# A nanobody against a Parvularcula TIGR01244 family phosphatase

Target phosphatase: MDRPLNGRITVAGQISPDQLPAIKASGHNVLVDSRPDQEVGDDLQSERMRIAAEAAGLTFHYIPMTPGQMPEPSAVADFLAALQGGKVFAYCGGGPRAIVLASFAAAQEGKPIEEILDDARSAGIDLSPARQQLIERGASEG

Starting nanobody (VHH): DVQLQASGGGSVQAGGSLRLSCVASQNDSFFTDMGWYRQVPGSQRERVALIGDFYIIYAGSVEGRFTISRDNAKNSIYLQMNNLKPEDSAVYYCRARYKKDYWGQGTQVTVSS

Here is the predicted structure of the unmutated complex.
Amino acid sequence: MDRPLNGRITVAGQISPDQLPAIKASGHNVLVDSRPDQEVGDDLQSERMRIAAEAAGLTFHYIPMTPGQMPEPSAVADFLAALQGGKVFAYCGGGPRAIVLASFAAAQEGKPIEEILDDARSAGIDLSPARQQLIERGASEG
Amino acid sequence: DVQLQASGGGSVQAGGSLRLSCVASQNDSFFTDMGWYRQVPGSQRERVALIGDFYIIYAGSVEGRFTISRDNAKNSIYLQMNNLKPEDSAVYYCRARYKKDYWGQGTQVTVSS
């Protein structure tokens, strides 16, 4: 199930290429695939998803995230670059990695820490244990 | 080899509380996360709660009623289960993840009407 994280970002678990035209039609401009290729079969590889996304009129970014690990600064930078293309639909296997990546991107943009935590909570993840890391990455305290 | 020992199951009336404990034999923090799954006969194990270094996840059916916590000094996680319902009856399994899943032996939770 997809969920809005905020006005610029929708997050989801695994999607199929068949869903991409509907994702475009709902107003998204960019697809971010955060699920590493080693987790999926041939039909869901990032290159297959790229081809389908571009055919549907979406810009595509492959930003793989290891389960349970904090995003590398380069992954956050890549996500911020993806946001330059418009409204982002970001997915992984179950959804949490996309939420984590987007939250650290919001932190790097200087968004308020409580807004970041509330948005993540509404999308299904309690990031309060990462409060200090989010602040260290740029989230404002008030 | 990693071993997980789960305890704290039992029988309780609806509305009651139980606290599950899981102790890991490894005393370092190399696990990416740990958590609780539950299973009723004939169904797949379902995720109940996970705790990692920077996130906590709850199943929607238990949010607000269950609380997962971790004590690194004791290599333990806990699941405080409040306002228990008959639908919470299941075998509860502790799981830890580092490259692969490690599972504890289950502990039975039975909630009677």

The site took in the target's loop residues Thr66 to Met70, Gly94, Gly124 to Leu127, Pro129 and Ala130, along with Pro96, Arg97, Val100, Arg121 and Gln133 from its helices. The nanobody, numbered sequentially rather than by an antibody scheme, first met it through CDR2. Binder Phe54 lay against target Gly68, Gln69, Met70, Val100 and Ala130, and Tyr55 against Gly68 and Ile125. Binder Ile56 touched target Asp126 and Pro129 and made a main-chain hydrogen bond with Asp126, while Ile57 rested on Pro96 and Ile125.

All structures and binding changes here came from a prediction model, not from measurement. Each step was made on the best design so far and compared with it.

## Position 55 and the CDR1 edge

The first edit, p.Tyr55Phe in CDR2, gave a poorer predicted binder. The tyrosine had touched target Gly68 and Ile125, and without its hydroxyl the model could not place the nanobody reliably. That suggested the ring alone was not enough, although the starting contacts showed no partner for the hydroxyl.

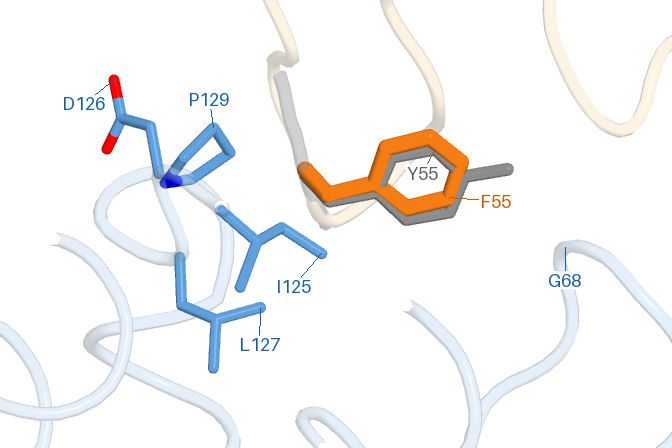
Binder p.Tyr55Phe overlaid on the earlier pose near target Gly68 and Ile125, with the old side chain gray, the new one orange and target residues blue. In every panel, a dashed line is a polar contact in that particular model; only those that persist from model to model count as bonds in the text.

In CDR1, p.Thr32Ile reduced predicted binding. The threonine had only grazed target Pro67 and Gly68, and the isoleucine variant had no dependable pose. A larger, greasier side chain may have been hard to accommodate beside that loop.

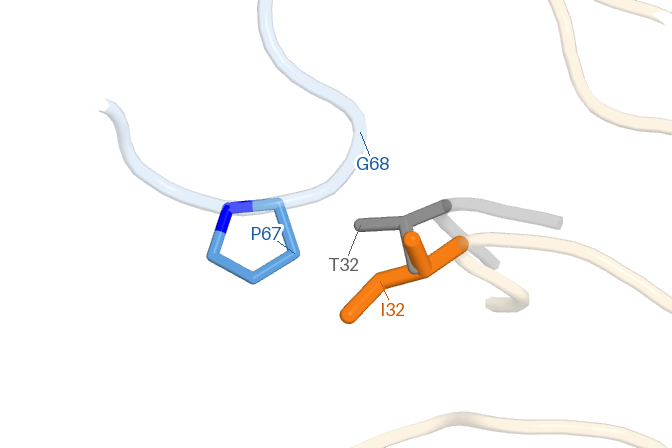
Binder p.Thr32Ile beside target Pro67 and Gly68.

The next step, p.Thr32Val, was also predicted to be harmful, and its pose was uncertain. Valine is nearly the shape of threonine, so bulk could not be the whole explanation. Replacing a hydroxyl with a methyl next to target Pro67 and Gly68 may itself have been unfavorable.

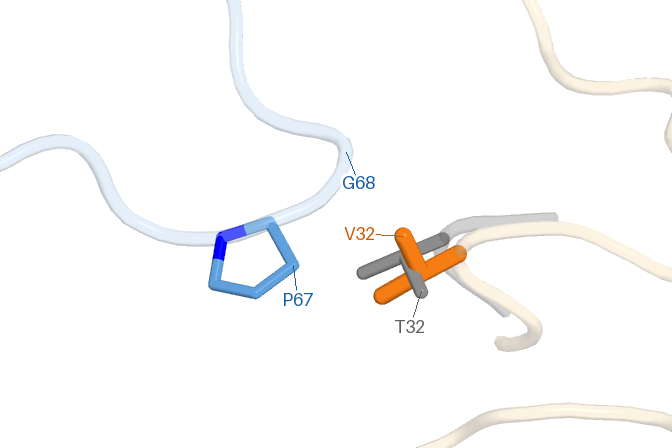
Binder p.Thr32Val beside target Pro67 and Gly68.

With p.Ser29Gly/p.Tyr55Leu, the nanobody was less likely to bind, by the model. Ser29 in CDR1 had no consistent target contact, whereas Tyr55 had lain on target Gly68 and Ile125. No reliable pose emerged, and the two edits' effects could not be separated.

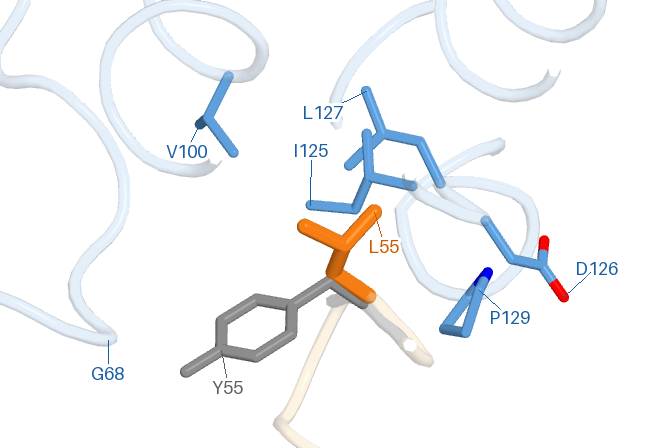
Binder p.Tyr55Leu overlaid on the earlier pose near target Gly68, Val100 and Ile125.

Predicted binding was reduced by p.Tyr55Pro, which likewise left the placement unresolved. Proline removes the ring that had reached target Gly68 and Ile125 and restricts the backbone, either of which could have unsettled CDR2.

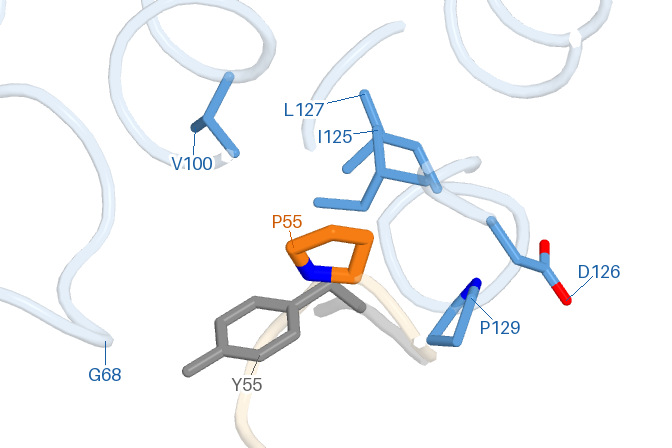
Binder p.Tyr55Pro overlaid on the earlier pose near target Gly68, Val100 and Ile125.

The edit p.Tyr55Asn produced a far poorer predicted binder, with no trustworthy pose. Asparagine can form hydrogen bonds, but it is short and offers little nonpolar surface to target Ile125, so polarity alone seemed no substitute for tyrosine. The starting nanobody remained the best design so far.

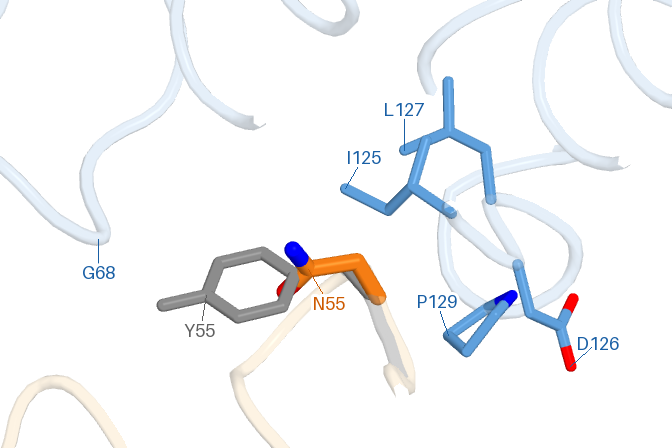
Binder p.Tyr55Asn overlaid on the earlier pose near target Gly68 and Ile125.

## CDR2 between target Met70 and Ile125

The pair p.Phe54Leu/p.Tyr98Ser improved predicted binding, and both edits were carried forward. Leu54 kept target Met70 and Ala130 but gave up phenylalanine's contacts with Gly68, Gln69 and Val100. Next door, binder Tyr55 left target Gly68 and gained Pro96 and Val100, as though the smaller neighbor had let it settle onto that nonpolar surface. Position 98 in CDR3 had no persistent target contact before or after, but neither edit was tested alone, so the credit could not be assigned.

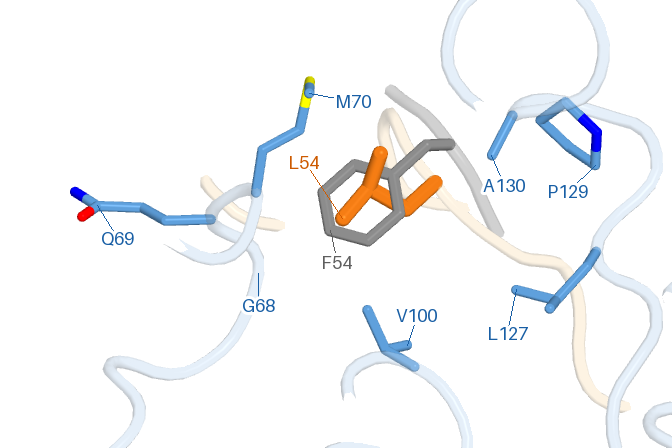
Binder p.Phe54Leu among target Gly68, Gln69, Met70, Val100 and Ala130.

On this new background, p.Tyr55Phe sharply reduced predicted binding. Tyrosine had covered target Pro96, Val100 and Ile125, while phenylalanine retained only Ile125. The hydroxyl apparently helped to seat the ring, even with no hydrogen bond to the target evident.

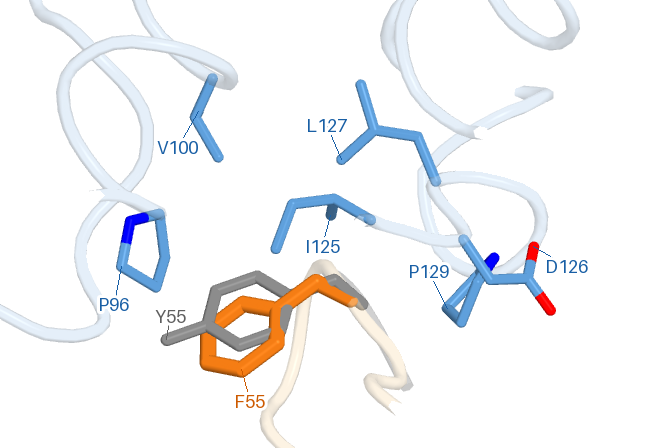
Binder p.Tyr55Phe near target Pro96, Val100 and Ile125.

Further along CDR2, p.Ile57Pro was predicted to be very harmful. Isoleucine had been resting on target Ile125, and the proline variant could not be docked with confidence. Proline lacks an amide hydrogen and may have distorted the backbone next to binder Ile56, which paired with target Asp126.

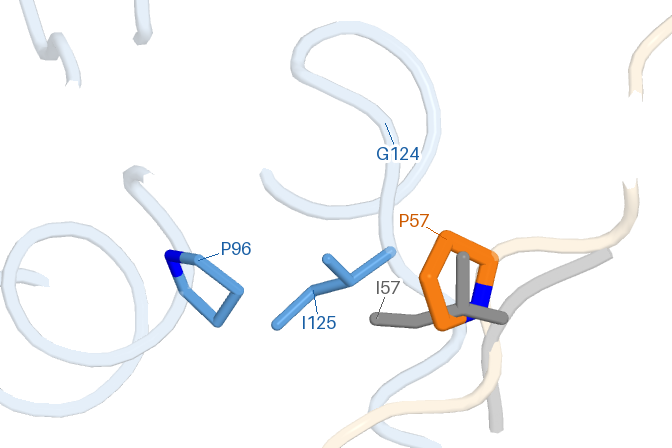
Binder p.Ile57Pro overlaid on the earlier pose near target Pro96, Gly124 and Ile125.

Tried alone, p.Tyr55Leu left predicted binding about unchanged and was not kept. The nanobody took a different pose, with Leu55 on target Met70 instead of Pro96, Val100 and Ile125. The tie therefore reflected another arrangement and did not show that leucine could fill tyrosine's place.

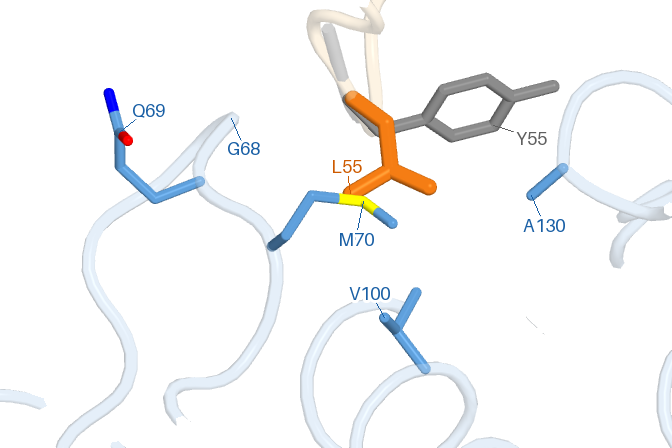
Binder p.Tyr55Leu near target Gly68, Gln69 and Met70, with the old binder overlaid on the new pose.

## The target's Pro67 loop and the CDR2 flanks

Back in CDR1, p.Thr32Gly made a better predicted binder and joined the best design so far. Threonine had by then been pressing on target Pro67, whereas glycine only brushed Pro67 and Gly68. Binder Tyr55 regained target Gly68 and now hydrogen-bonded to its backbone, and binder Arg97 in CDR3 came onto target Pro67. Removing the side chain probably let the loop approach more closely, which would also fit the poorer predictions for isoleucine and valine.

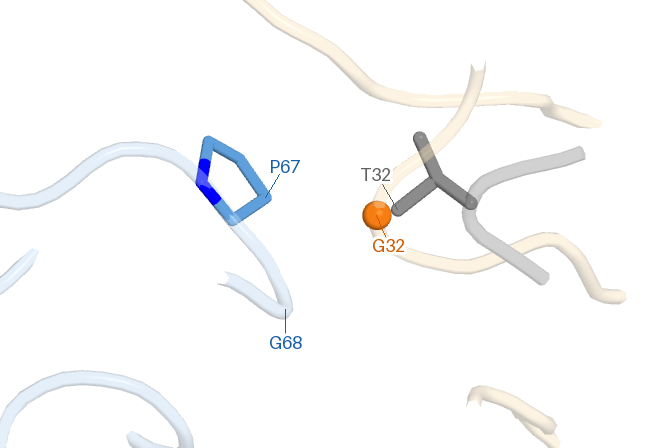
Binder p.Thr32Gly beside target Pro67 and Gly68.

After p.Leu54Pro, the nanobody was much less likely to bind, by the model. Leucine had sat against target Met70 and Ala130, and proline yielded no convincing pose. Its short, rigid ring may have both lost that reach and bent the turn that presented Tyr55.

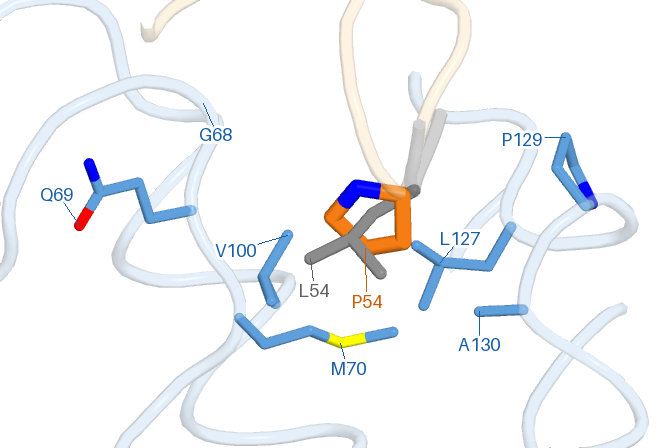
Binder p.Leu54Pro near target Met70, Val100 and Ala130.

The conservative p.Ile57Val was predicted to be helpful and was retained. In the preceding design isoleucine had touched target Pro96 and Ile125, while valine touched only Ile125. The contacts did not explain the gain, though valine, unlike proline, would preserve an ordinary backbone while taking up slightly less room.

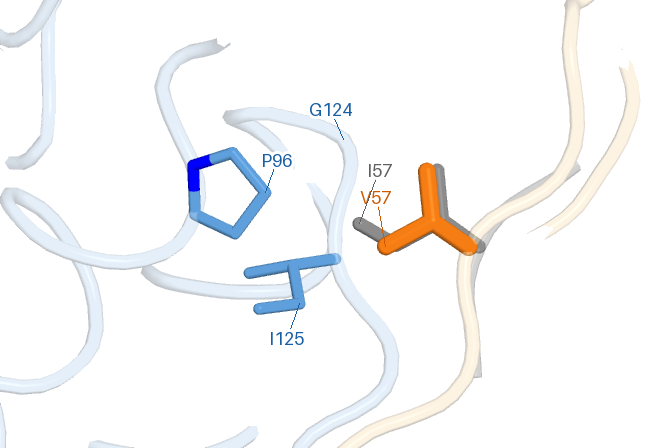
Binder p.Ile57Val near target Pro96, Gly124 and Ile125.

Combining p.Leu54Ile/p.Arg97Val gave a much poorer predicted binder. Ile54 kept target Met70 and Ala130 and added Phe104. Val97 still touched target Pro67 and removed the close approach of like charges between binder Arg97 and target Arg97. Binder Asp33 gained target Pro67 and a hydrogen bond to the Gly68 backbone, and binder Asp53 made a main-chain bond with Gly68, but Ile56 lost target Pro129. These mostly attractive changes did not account for the large drop, and neither edit could be blamed alone.

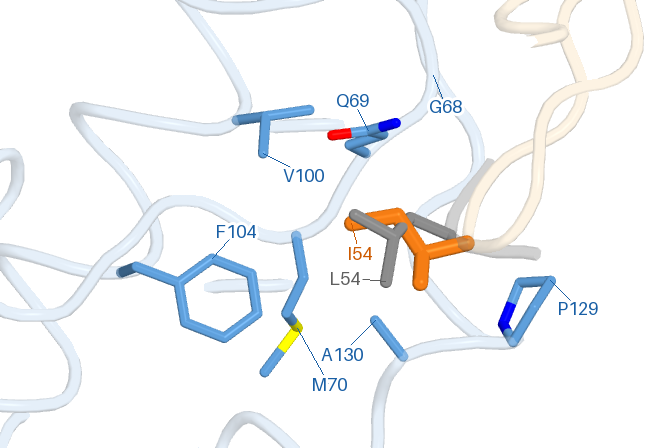
Binder p.Leu54Ile near target Met70, Phe104 and Ala130.

In CDR1, p.Phe30Asp was predicted to be harmless but no real improvement, and it was not adopted. Phenylalanine had no lasting target contact and aspartate only skimmed target Gln69, consistent with a position at the rim of the interface.

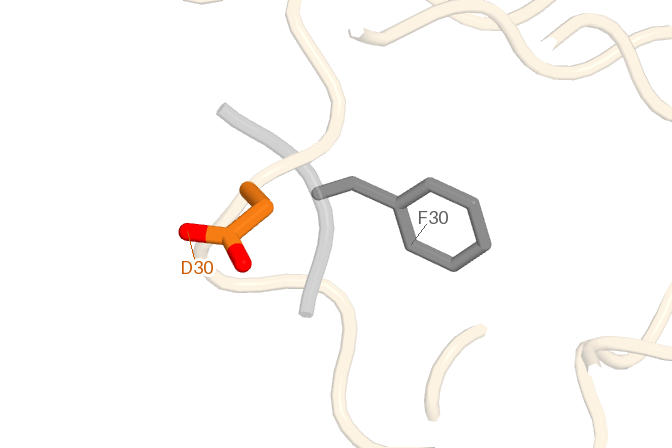
Binder p.Phe30Asp, with no target residue close enough to be drawn.

## CDR2 against target Gly68 and Asp126

With Gly32 and Val57 in place, p.Tyr55Phe greatly reduced predicted binding. Phenylalanine kept target Pro96 and Ile125 but lost Val100, Gly68 and the hydrogen bond to the Gly68 backbone. Here the hydroxyl had a visible partner, and it plausibly tied one target loop to a ring that was resting on the other.

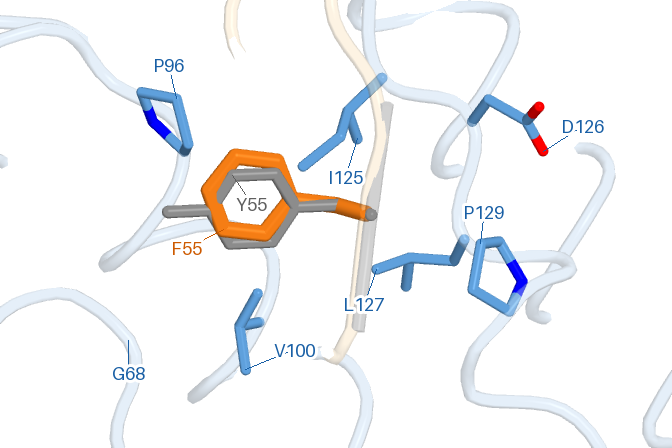
Binder p.Tyr55Phe among target Gly68, Pro96, Val100 and Ile125.

The neighboring edit, p.Ile56Asn, made a poorer predicted binder. The main-chain hydrogen bond with target Asp126 survived, as it needs no particular side chain, but the contact with Pro129 disappeared. A polar amide was probably a worse partner than isoleucine for that proline ring.

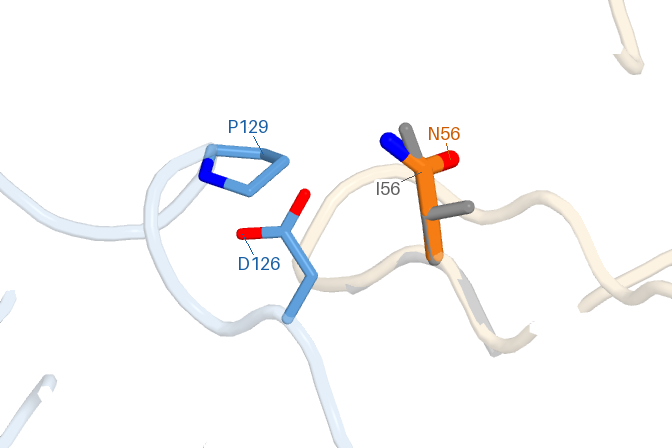
Binder p.Ile56Asn beside target Asp126 and Pro129.

## The whole interface

The best design overall carried p.Thr32Gly/p.Phe54Leu/p.Ile57Val/p.Tyr98Ser. It was a far better predicted binder than the start, with a confidently modelled interface.

Final nanobody: DVQLQASGGGSVQAGGSLRLSCVASQNDSFFGDMGWYRQVPGSQRERVALIGDLYIVYAGSVEGRFTISRDNAKNSIYLQMNNLKPEDSAVYYCRARSKKDYWGQGTQVTVSS

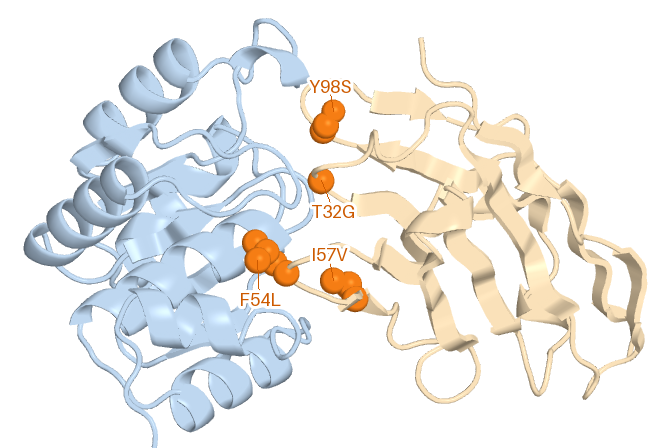
The final complex, with the target pale blue, the binder pale orange and side chains that differ from the start shown as orange spheres.

The predictions favored an interface carried by binder positions 54 to 57. Leucine suited 54, against target Met70 and Ala130, though it arrived together with Ser98. Position 55 wanted tyrosine, with its ring on target Pro96, Val100 and Ile125 and its hydroxyl at the Gly68 backbone. Position 56 did better with a nonpolar side chain on target Pro129 while its backbone paired with Asp126, and 57 preferred a small branched valine on Ile125.

Around that core, the model favored glycine at binder position 32, leaving room for target Pro67 and Gly68. Framework Glu63 formed a salt bridge with target Arg121, though it was never varied, and binder Arg97 lay on target Pro67 despite the like charge nearby. The predictions argued against proline at 54, 55 or 57, phenylalanine at 55, asparagine at 55 or 56, branched hydrophobic residues at 32, and the combination of Ile54 with Val97.